A minibinder for an aromatic, charged site on a bacterial stress response protein

Oily and charged side chains ask for different things from a binding partner. An exposed aromatic ring benefits from being covered, whereas a charged group is costly to take out of water unless it gets a polar partner in return. The site studied here, on a bacterial stress response protein, posed both problems at once, with several phenylalanines lying among acidic residues and lysines.

The target sequence was: MELKQKIVLKQKGESTGLVGTDFVATLRWTAAVDLDLHAFYKTKNGKFGHVYFADTGNLTDIPHIQLDKDEGVGNTAGDNEENIRIAKLEHLDSVLIATNIFRFLGFLSKGDNFAKYDGSVLVKSNTGHVIEVPLISDEPGKWCLIAKIDNSGAAPSVININRVQKNEPKENDV

The starting design, a minibinder of 63 residues, was: QTMEEFDLDTLQGDTLEELRQNLEDVLYYPLHYLKRFSVEIVEFLIAALKKRIVEKKIEDANQ

Here is the predicted structure of the unmutated complex.
Amino acid sequence: MELKQKIVLKQKGESTGLVGTDFVATLRWTAAVDLDLHAFYKTKNGKFGHVYFADTGNLTDIPHIQLDKDEGVGNTAGDNEENIRIAKLEHLDSVLIATNIFRFLGFLSKGDNFAKYDGSVLVKSNTGHVIEVPLISDEPGKWCLIAKIDNSGAAPSVININRVQKNEPKENDV
Amino acid sequence: QTMEEFDLDTLQGDTLEELRQNLEDVLYYPLHYLKRFSVEIVEFLIAALKKRIVEKKIEDANQ
């Protein structure tokens, strides 16, 4: 795929229009930490759902979201990535792209936060456009709500959320 | 992943509160542990943490 345009949403609340018909949300990072990629969604008819390692979805049925199954544990330094594919937006009101960090037995390192992992979400369109939302929060917590794909209006957009919290996102967080 | 790959010293925690927090993490996020470890390993972790909590209560009571 040839890159045609890349936009970086550097700060919380920044947004830009999303072009194209199908997408890949790629979480990439280089730090030696074990991140899992999650999508939380609401459909236009009001259903809430969650695509992740324990329920990877599929592209043929509504909501047309699927987590790639090709990576194991990503806790080594270097080029780590996980991918969620979104084949259609037409049935989706919103998709929240989030990550959690798995820590063996829950110990937190002093000063540890998502901004230190050298990570980003890239929302890649079939048109070659890319929207990047970097991990920028220095708040402590195991969950980062990174980016929202908002299709509730006349045209879809991507919003930098970068909210860190202790617990897994709930329906009200989407 | 096998039992021999674990550093069992990480199960001990320095305080009763740390040991309880570790047990709660395994119990609250079982699927996250099962992604990475077998059921047998997760069961072992739970049992080991419960045992260490009892031992730590006795140690603290003898201070």
């Amino acid at each position: 795929m040839e890159l045609k345009q890349k936009i970086v949403l550097k700060q919380k609340g920044e947004s830009t229009g999303l072009v194209g018909t199908d997408f890949v949300a790629t979480l990439r990072w280089t730090a030696a930490v074990d991140l899992d990629l999650h999508a939380f969604y609401k459909t236009k008819n009001g259903k809430f759902g969650h695509v992740y390692f324990a329920d990877t979805g599929n592209l043929t049925d509504i909501p047309h979201i699927q987590l790639d199954k090709d990576e194991g544990v990503g806790n080594t330094a270097g080029d780590n990535e996980e991918n969620i594919r979104i084949a259609k937006l037409e049935h989706l009101d919103s998709v929240l792209i989030a990550t959690n960090i798995f820590r063996f037995l829950g110990f937190l390192s002093k000063g540890d936060n998502f901004a230190k992992y050298d990570g980003s979400v890239l929302v890649k369109s079939n048109t070659g456009h890319v929207i990047e939302v970097p991990l920028i929060s220095d708040e402590p917590g195991k969950w980062c709500l990174i980016a929202k794909i908002d299709n509730s209006g006349a045209a879809p957009s991507v919003i930098n959320i970068n909210r860190v919290q202790k617990n897994e996102p709930k329906e009200n967080d989407v | 992943q096998t039992m021999e790959e674990f550093d069992l010293d990480t199960l001990q925690g320095d305080t009763l509160e740390e040991l309880r927090q570790n047990l709660e993490d395994v119990l609250y996020y079982p699927l996250h542990y099962l992604k990475r470890f077998s059921v047998e390993i997760v069961e072992f972790l739970i049992a080991a943490l419960k045992k260490r909590i009892v031992e730590k209560k006795i140690e603290d009571a003898n201070q």

All structures and outcomes described here were computed, and none was measured at the bench. Each mutant was compared with the template, meaning the best design up to that point.

The starting design had four helices. From helix 1, Phe6 rested on the target's Phe104 and Leu11 on its Leu105. Asp25, in helix 2, formed a salt bridge with target Lys142. Helix 3 set His32 against target Phe53 and Phe102, and Tyr33 against Phe102, while its Lys35 paired with target Asp36 and its Arg36 with target Asp34 and Asp36. In the following loop, Phe37 lay against the target's Phe102 and Phe104.

The first mutant had methionine in place of Tyr29 and alanine in place of Arg36. It ranked lower than the template. Tyr29, in a loop, had only grazed target Asn167, but Arg36 had both paired with the aspartates and leaned on target Phe102. Alanine has neither the charge nor the reach for that job, and the mutant could not be placed reliably on the target. Losing the arginine was the likelier cause, though the two replacements were not separated.

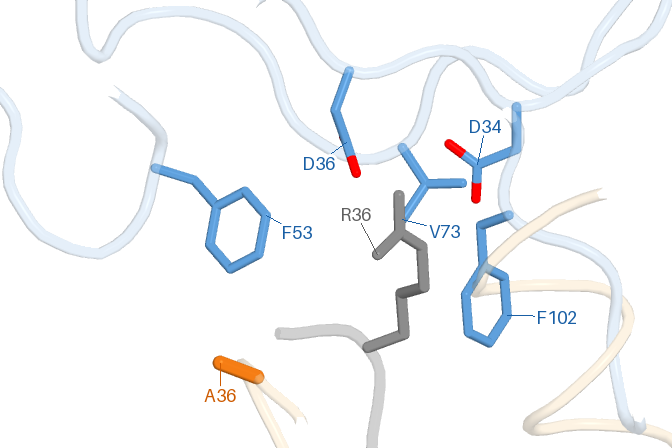
Alanine (orange) in place of binder Arg36 (gray), laid onto the template's pose, with target residues including Asp34, Asp36 and Phe102 in blue. Each close-up shows one of several predicted models, with close polar atoms joined by dashes; the text follows the consensus of the predictions, so the two can differ.

With histidine in place of Arg36 and asparagine in place of Leu45, predicted affinity decreased. No dependable binding arrangement emerged. Histidine is shorter than arginine and mostly uncharged at neutral pH, so it was probably a poor partner for the target's aspartates. Asparagine also put a polar group in helix 4, where leucine had brushed target Phe104.

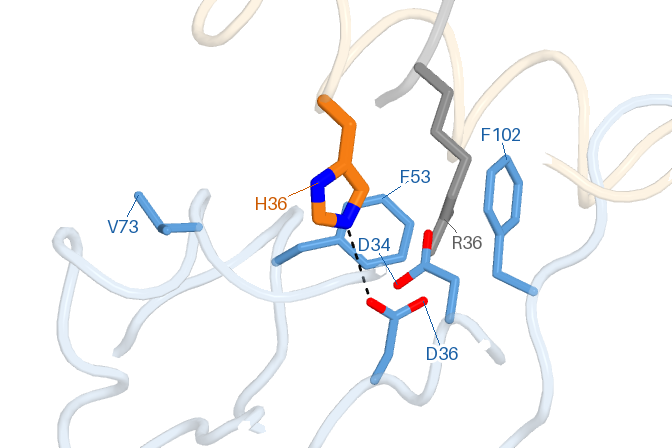
Histidine in place of binder Arg36, near target Asp34, Asp36 and Phe102.

The next mutant combined tyrosine in place of Phe6, glutamate in place of Leu11 and leucine in place of Tyr29. It scored below the template, and its position on the target was uncertain. Phe6 and Leu11 had covered target Phe104 and Leu105, and adding a hydroxyl and a negative charge to that greasy patch may have been costly. The change at Tyr29, which had made only a faint contact, could also have contributed.

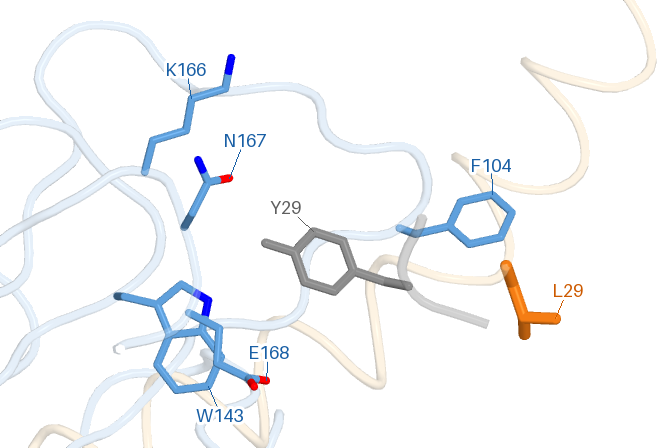
Leucine in place of binder Tyr29, laid onto the template's pose near target Trp143, Asn167 and Glu168.

Proline in place of Leu11, glutamine in place of Tyr28 and arginine in place of Lys56 together ranked lower. Neither Tyr28 in helix 2 nor Lys56 in helix 4 had touched the target consistently, whereas Leu11 had sat against target Leu105. Proline lacks the backbone hydrogen that a helix needs, so it may have distorted helix 1 as well as removing the leucine. The modelled complex was too uncertain to confirm this.

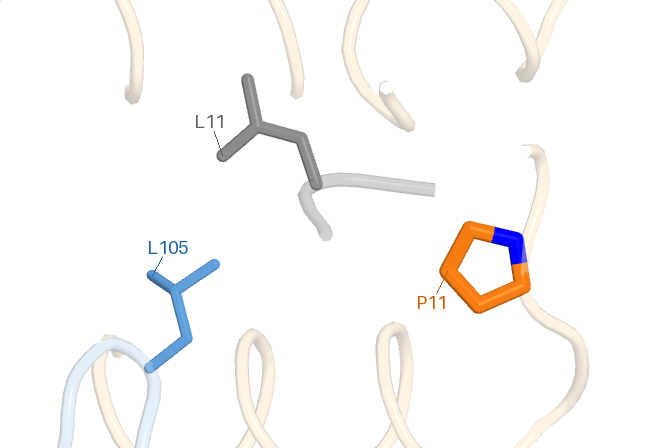
Proline in place of binder Leu11, overlaid on the template's pose beside target Leu105.

Isoleucine in place of Leu11 came with alanine in place of His32, and predicted affinity decreased. The binder found no convincing orientation. His32 had nestled against target Phe53 and Phe102, and trimming its ring to a methyl group plausibly left a gap. Isoleucine kept position 11 oily, but its different branching may also have fitted target Leu105 less well.

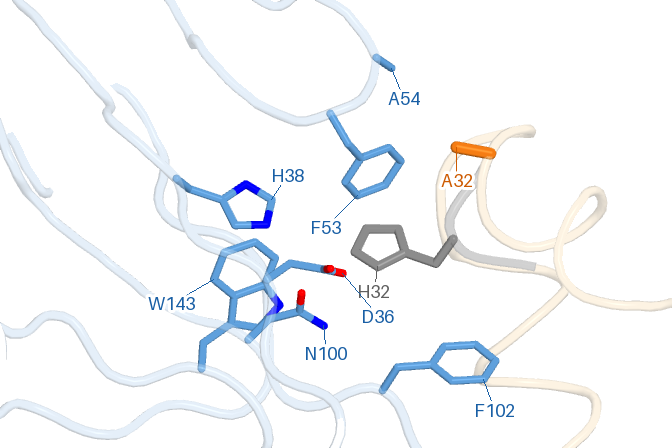
Alanine in place of binder His32, overlaid on the template's pose near target Phe53, Phe102 and Trp143.

A mutant with tyrosine in place of Asn22, tryptophan in place of Lys35 and aspartate in place of Leu45 scored below the template. Lys35 had offered its charged tip to target Asp36 while lying against target Phe53, and tryptophan cannot make that salt bridge. Asn22 and Leu45 had only skimmed target Gly106 and Phe104, respectively. With no trustworthy placement, the lost charge could not be weighed against the added bulk or the new acid.

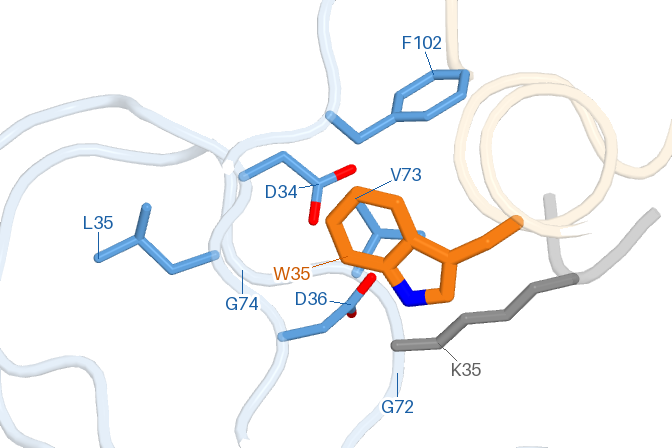
Tryptophan in place of binder Lys35, laid onto the template's pose near target Asp34, Asp36 and Val73.

Valine in place of Phe37 and phenylalanine in place of Leu49 left the ranking about the same. Valine still reached target Phe102 and Phe104, suggesting that a smaller hydrophobic residue could serve there, and position 49 in helix 4 made no lasting contact either way. The binder shifted, bringing its Leu19 and Asn22 onto target Phe104, with Asn22 also hydrogen bonding to that residue's backbone. Binder Asp25 lost its salt bridge to target Lys142, which perhaps offset those gains. The template was unchanged.

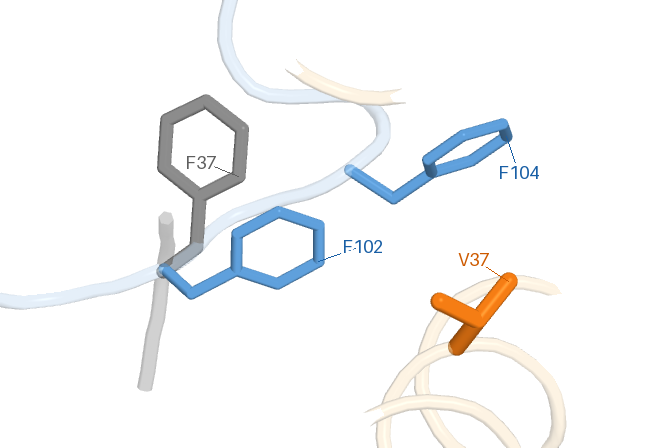
Valine in place of binder Phe37 beside target Phe102 and Phe104, with the template laid onto the new pose.

Predicted affinity decreased with tyrosine in place of Phe6 and arginine in place of Tyr33. Both original rings had met target rings, Phe6 at Phe104 and Tyr33 at Phe102. The mutant had no well-defined bound position. Trading a flat aromatic surface for a flexible, charged chain was the more drastic change, although the hydroxyl added at position 6 was never tested alone.

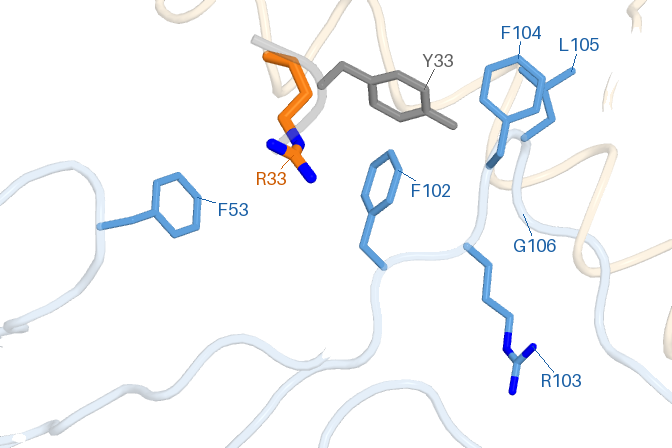
Arginine in place of binder Tyr33, laid onto the template's pose near target Phe53, Phe102 and Phe104.

Another mutant carried phenylalanine in place of Tyr28, arginine in place of Lys35 and arginine in place of Phe37. It ranked lower and could not be positioned with confidence. The first two replacements were conservative, one at a residue with no stable target contact and the other keeping the positive charge that faced target Asp36. The third put a charge where a ring had covered target Phe102 and Phe104, making it the main suspect.

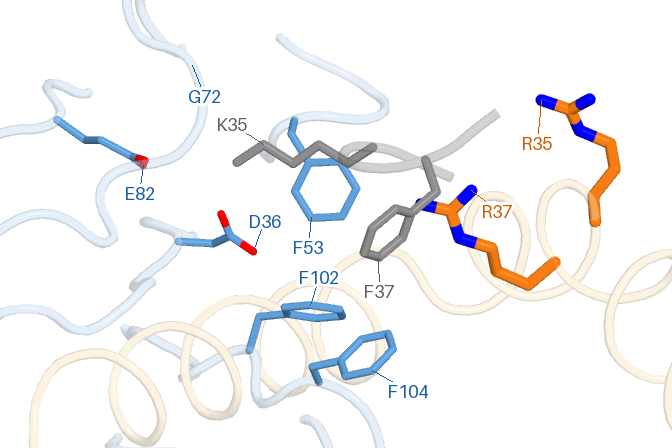
Arginines in place of binder Phe37 and Lys35, overlaid on the template's pose near target Asp36, Glu82, Phe102 and Phe104.

With serine in place of Tyr28 and phenylalanine in place of Leu49, the design scored about level with the template. Neither position held a regular contact before or after, yet the binder moved. Its Glu18 took over from Asp25 as the salt bridge partner of target Lys142, and its Leu19 settled against target Phe104 and Phe107. These replacements were not carried forward.

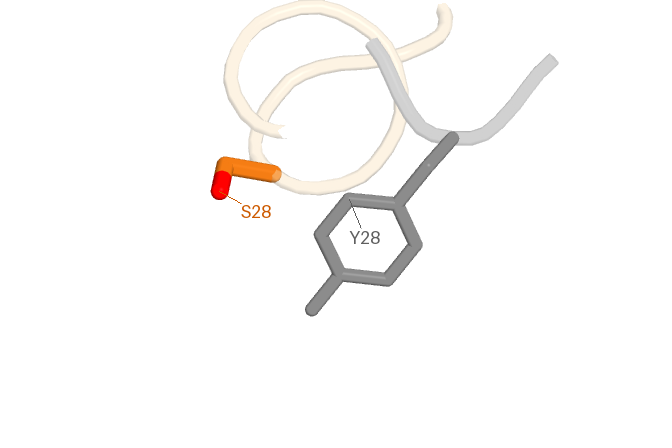
Serine in place of binder Tyr28, with the template laid onto the new pose and no target residue close enough to draw.

Tyrosine in place of Gln21, arginine in place of Leu31 and lysine in place of Leu45 together ranked higher. Gln21 in helix 2 had made no consistent contact, but tyrosine spread against target Phe107 and Lys166. In helix 3, Leu31 had only brushed target Tyr52, Phe53 and Ala54, whereas the longer, polar arginine hydrogen bonded to Tyr52. Lys45 lay along target Phe104 and hydrogen bonded to its backbone.

The binder also shifted, so that its Glu18 met target Leu108, its Asn22 hydrogen bonded to the backbone of target Phe107, and its Asp25 pressed against target Lys142. All three replacements added contacts, and none could be credited alone. This mutant became the template.

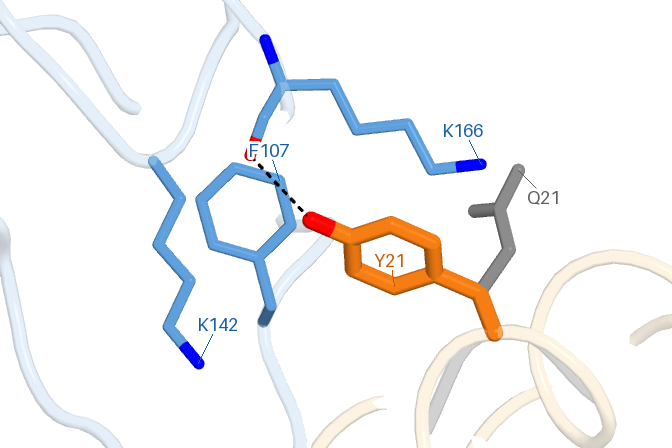
Tyrosine in place of binder Gln21 near target Phe107, Lys142 and Lys166, with the previous template laid onto the new pose.

On that background, leucine in place of Glu18, alanine in place of Arg31 and arginine in place of Phe37 scored far below the template. No reliable complex was predicted. Alanine could not keep the hydrogen bond to target Tyr52, and leucine altered a residue that had touched target Leu108. Arginine at position 37 again brought charge to the target's Phe102 and Phe104, a probable mismatch in both mutants that carried it.

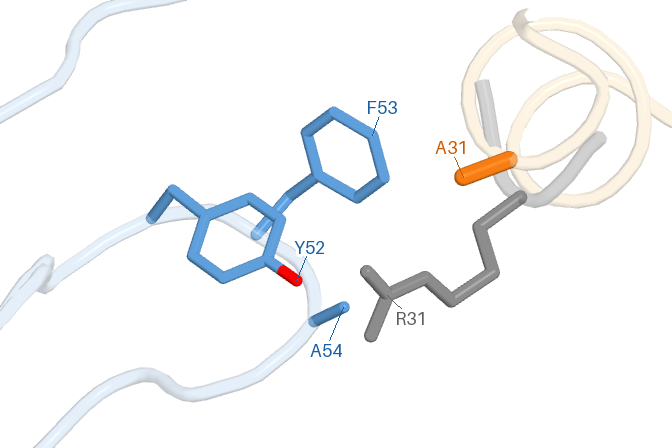
Alanine in place of binder Arg31, near target Tyr52, Phe53 and Ala54.

With isoleucine in place of Asp7 and leucine in place of Lys45, predicted affinity increased greatly. Asp7 in helix 1 had hardly reached target Leu105, whereas isoleucine sat against target Phe104. Leucine, the starting residue at position 45, gave up the lysine's hydrogen bond but stayed against that same ring, and binder Met3 joined them. Exchanging two charged residues for oily ones probably gave Phe104 a better hydrophobic pocket, though their separate shares were unknown.

In helix 2, Glu17 and Glu18 came to rest on target Phe107. Meanwhile Glu18 left target Leu108, Tyr21 left target Lys166, and Asn22 lost its hydrogen bond to the Phe107 backbone. Both replacements were kept in the new template.

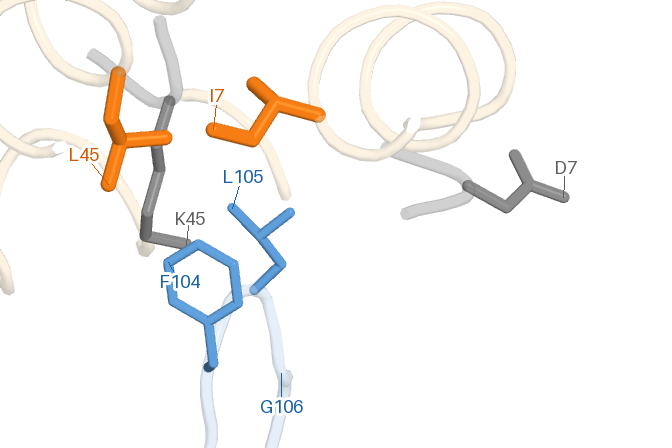
Leucine in place of binder Lys45 and isoleucine in place of Asp7, near target Phe104, Leu105 and Gly106.

Tyrosine in place of Ile7 and tryptophan in place of Arg31 gave a mutant that ranked far lower. Tyr7 touched target Phe104 and Leu105, while Trp31 lay on target Phe53 without the hydrogen bond to Tyr52. Binder His32 gained a hydrogen bond to target Asn100, and binder Tyr29 traded packing against target Lys142 for Glu168. However, Met3 and Phe6 both lost their hold on target Phe104. The larger rings may have made their own contacts at the expense of their neighbours' fit.

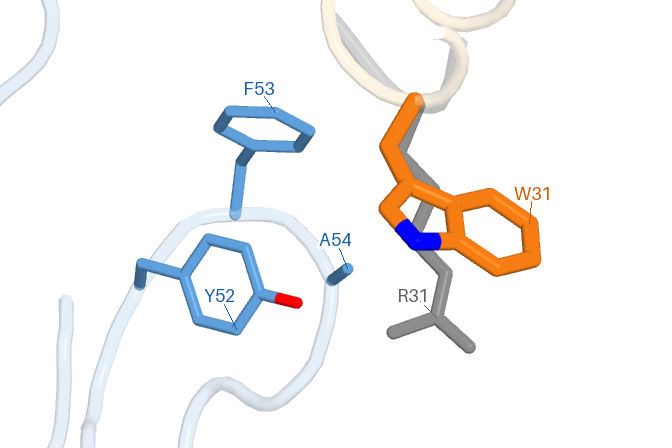
Tryptophan in place of binder Arg31, near target Tyr52, Phe53 and Ala54.

A mutant with arginine in place of Phe6, isoleucine in place of Glu17 and tyrosine in place of Arg36 scored far below the template. Phe6 had helped enclose target Phe104, Glu17 had touched target Phe107, and Arg36 had paired with target Asp34 and Asp36. The new contacts could not be established, but adding charge to the oily pocket while removing it from beside the acids likely harmed both regions.

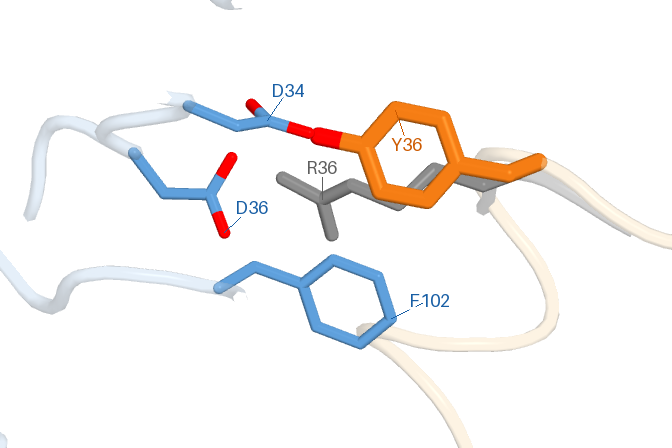
Tyrosine in place of binder Arg36, laid onto the template's pose near target Asp34, Asp36 and Phe102.

Next came tyrosine in place of Met3, leucine in place of His32 and tyrosine in place of Arg36. Predicted affinity decreased sharply, and the binding mode was unresolved. Met3 had lined the pocket for target Phe104, and His32 had fitted among target Phe53, Phe102 and Trp143. Changing their shapes may have hurt, and tyrosine at position 36, like alanine and histidine earlier, lacked arginine's dependable positive charge.

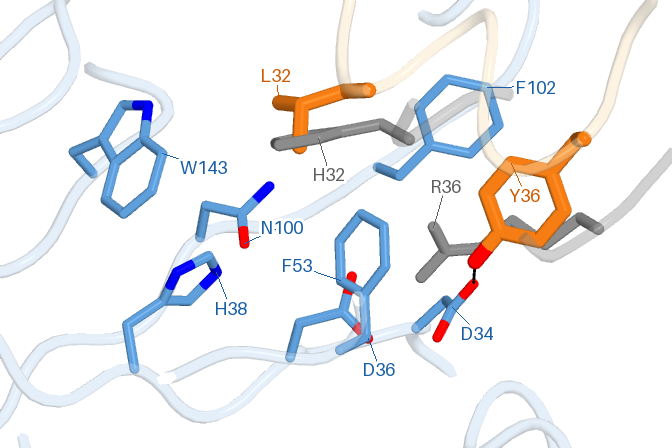
Leucine in place of binder His32 and tyrosine in place of Arg36, near target Asp34, Asp36, Phe53, Phe102 and Trp143.

Isoleucine in place of both Arg31 and Tyr33 ranked far lower, with no credible placement on the target. Arg31 had hydrogen bonded to target Tyr52, and Tyr33 in this template had spanned target Phe102 and Phe104. Isoleucine's short, branched side chain offers neither a hydrogen bond nor a flat face, which suggested that being hydrophobic was not enough in this stretch of helix 3.

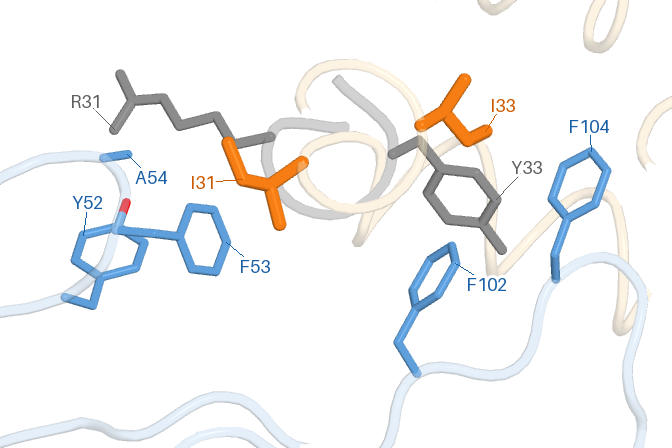
Isoleucines in place of binder Tyr33 and Arg31, overlaid on the template's pose near target Tyr52, Phe53, Phe102 and Phe104.

The best design overall differed from the start by isoleucine in place of Asp7, tyrosine in place of Gln21 and arginine in place of Leu31. It ranked far higher than the start, and its interface was predicted with confidence.

Its sequence was: QTMEEFILDTLQGDTLEELRYNLEDVLYYPRHYLKRFSVEIVEFLIAALKKRIVEKKIEDANQ

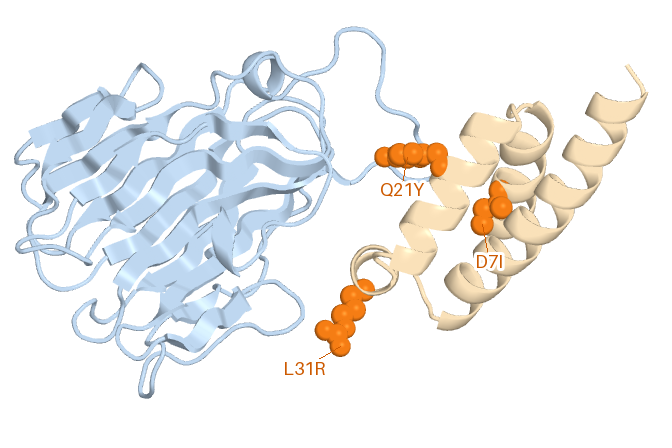
The whole final complex, with the target in pale blue, the binder in pale orange and the side chains that differ from the start as orange spheres.

The predictions favored a binder that surrounded target Phe104 with nonpolar surface, supplied by Met3, Phe6, Ile7, Tyr33, Phe37 and Leu45. They favored rings at binder positions 32 and 33 against target Phe102, and long, positive side chains beside the acids, with Lys35 reaching target Asp36 and Glu82 and Arg36 reaching target Asp34 and Asp36. Around that centre, the best design set the aromatic Tyr21 against target Phe107, the hydrogen bond donor Arg31 against target Tyr52 and the acidic Asp25 against target Lys142. Its Tyr29 hydrogen bonded to target Trp143 and the backbone of Glu168.

Because the replacements always came in groups, advice about any single position remained an inference. Binder positions 28 and 49 looked tolerant, and position 37 accepted a smaller hydrophobic residue. The predictions disfavored mutants that removed the positive charge at 35 or 36, put arginine at 6, 33 or 37, took the ring from 32 or 33, or placed large rings at 7 and 31 together.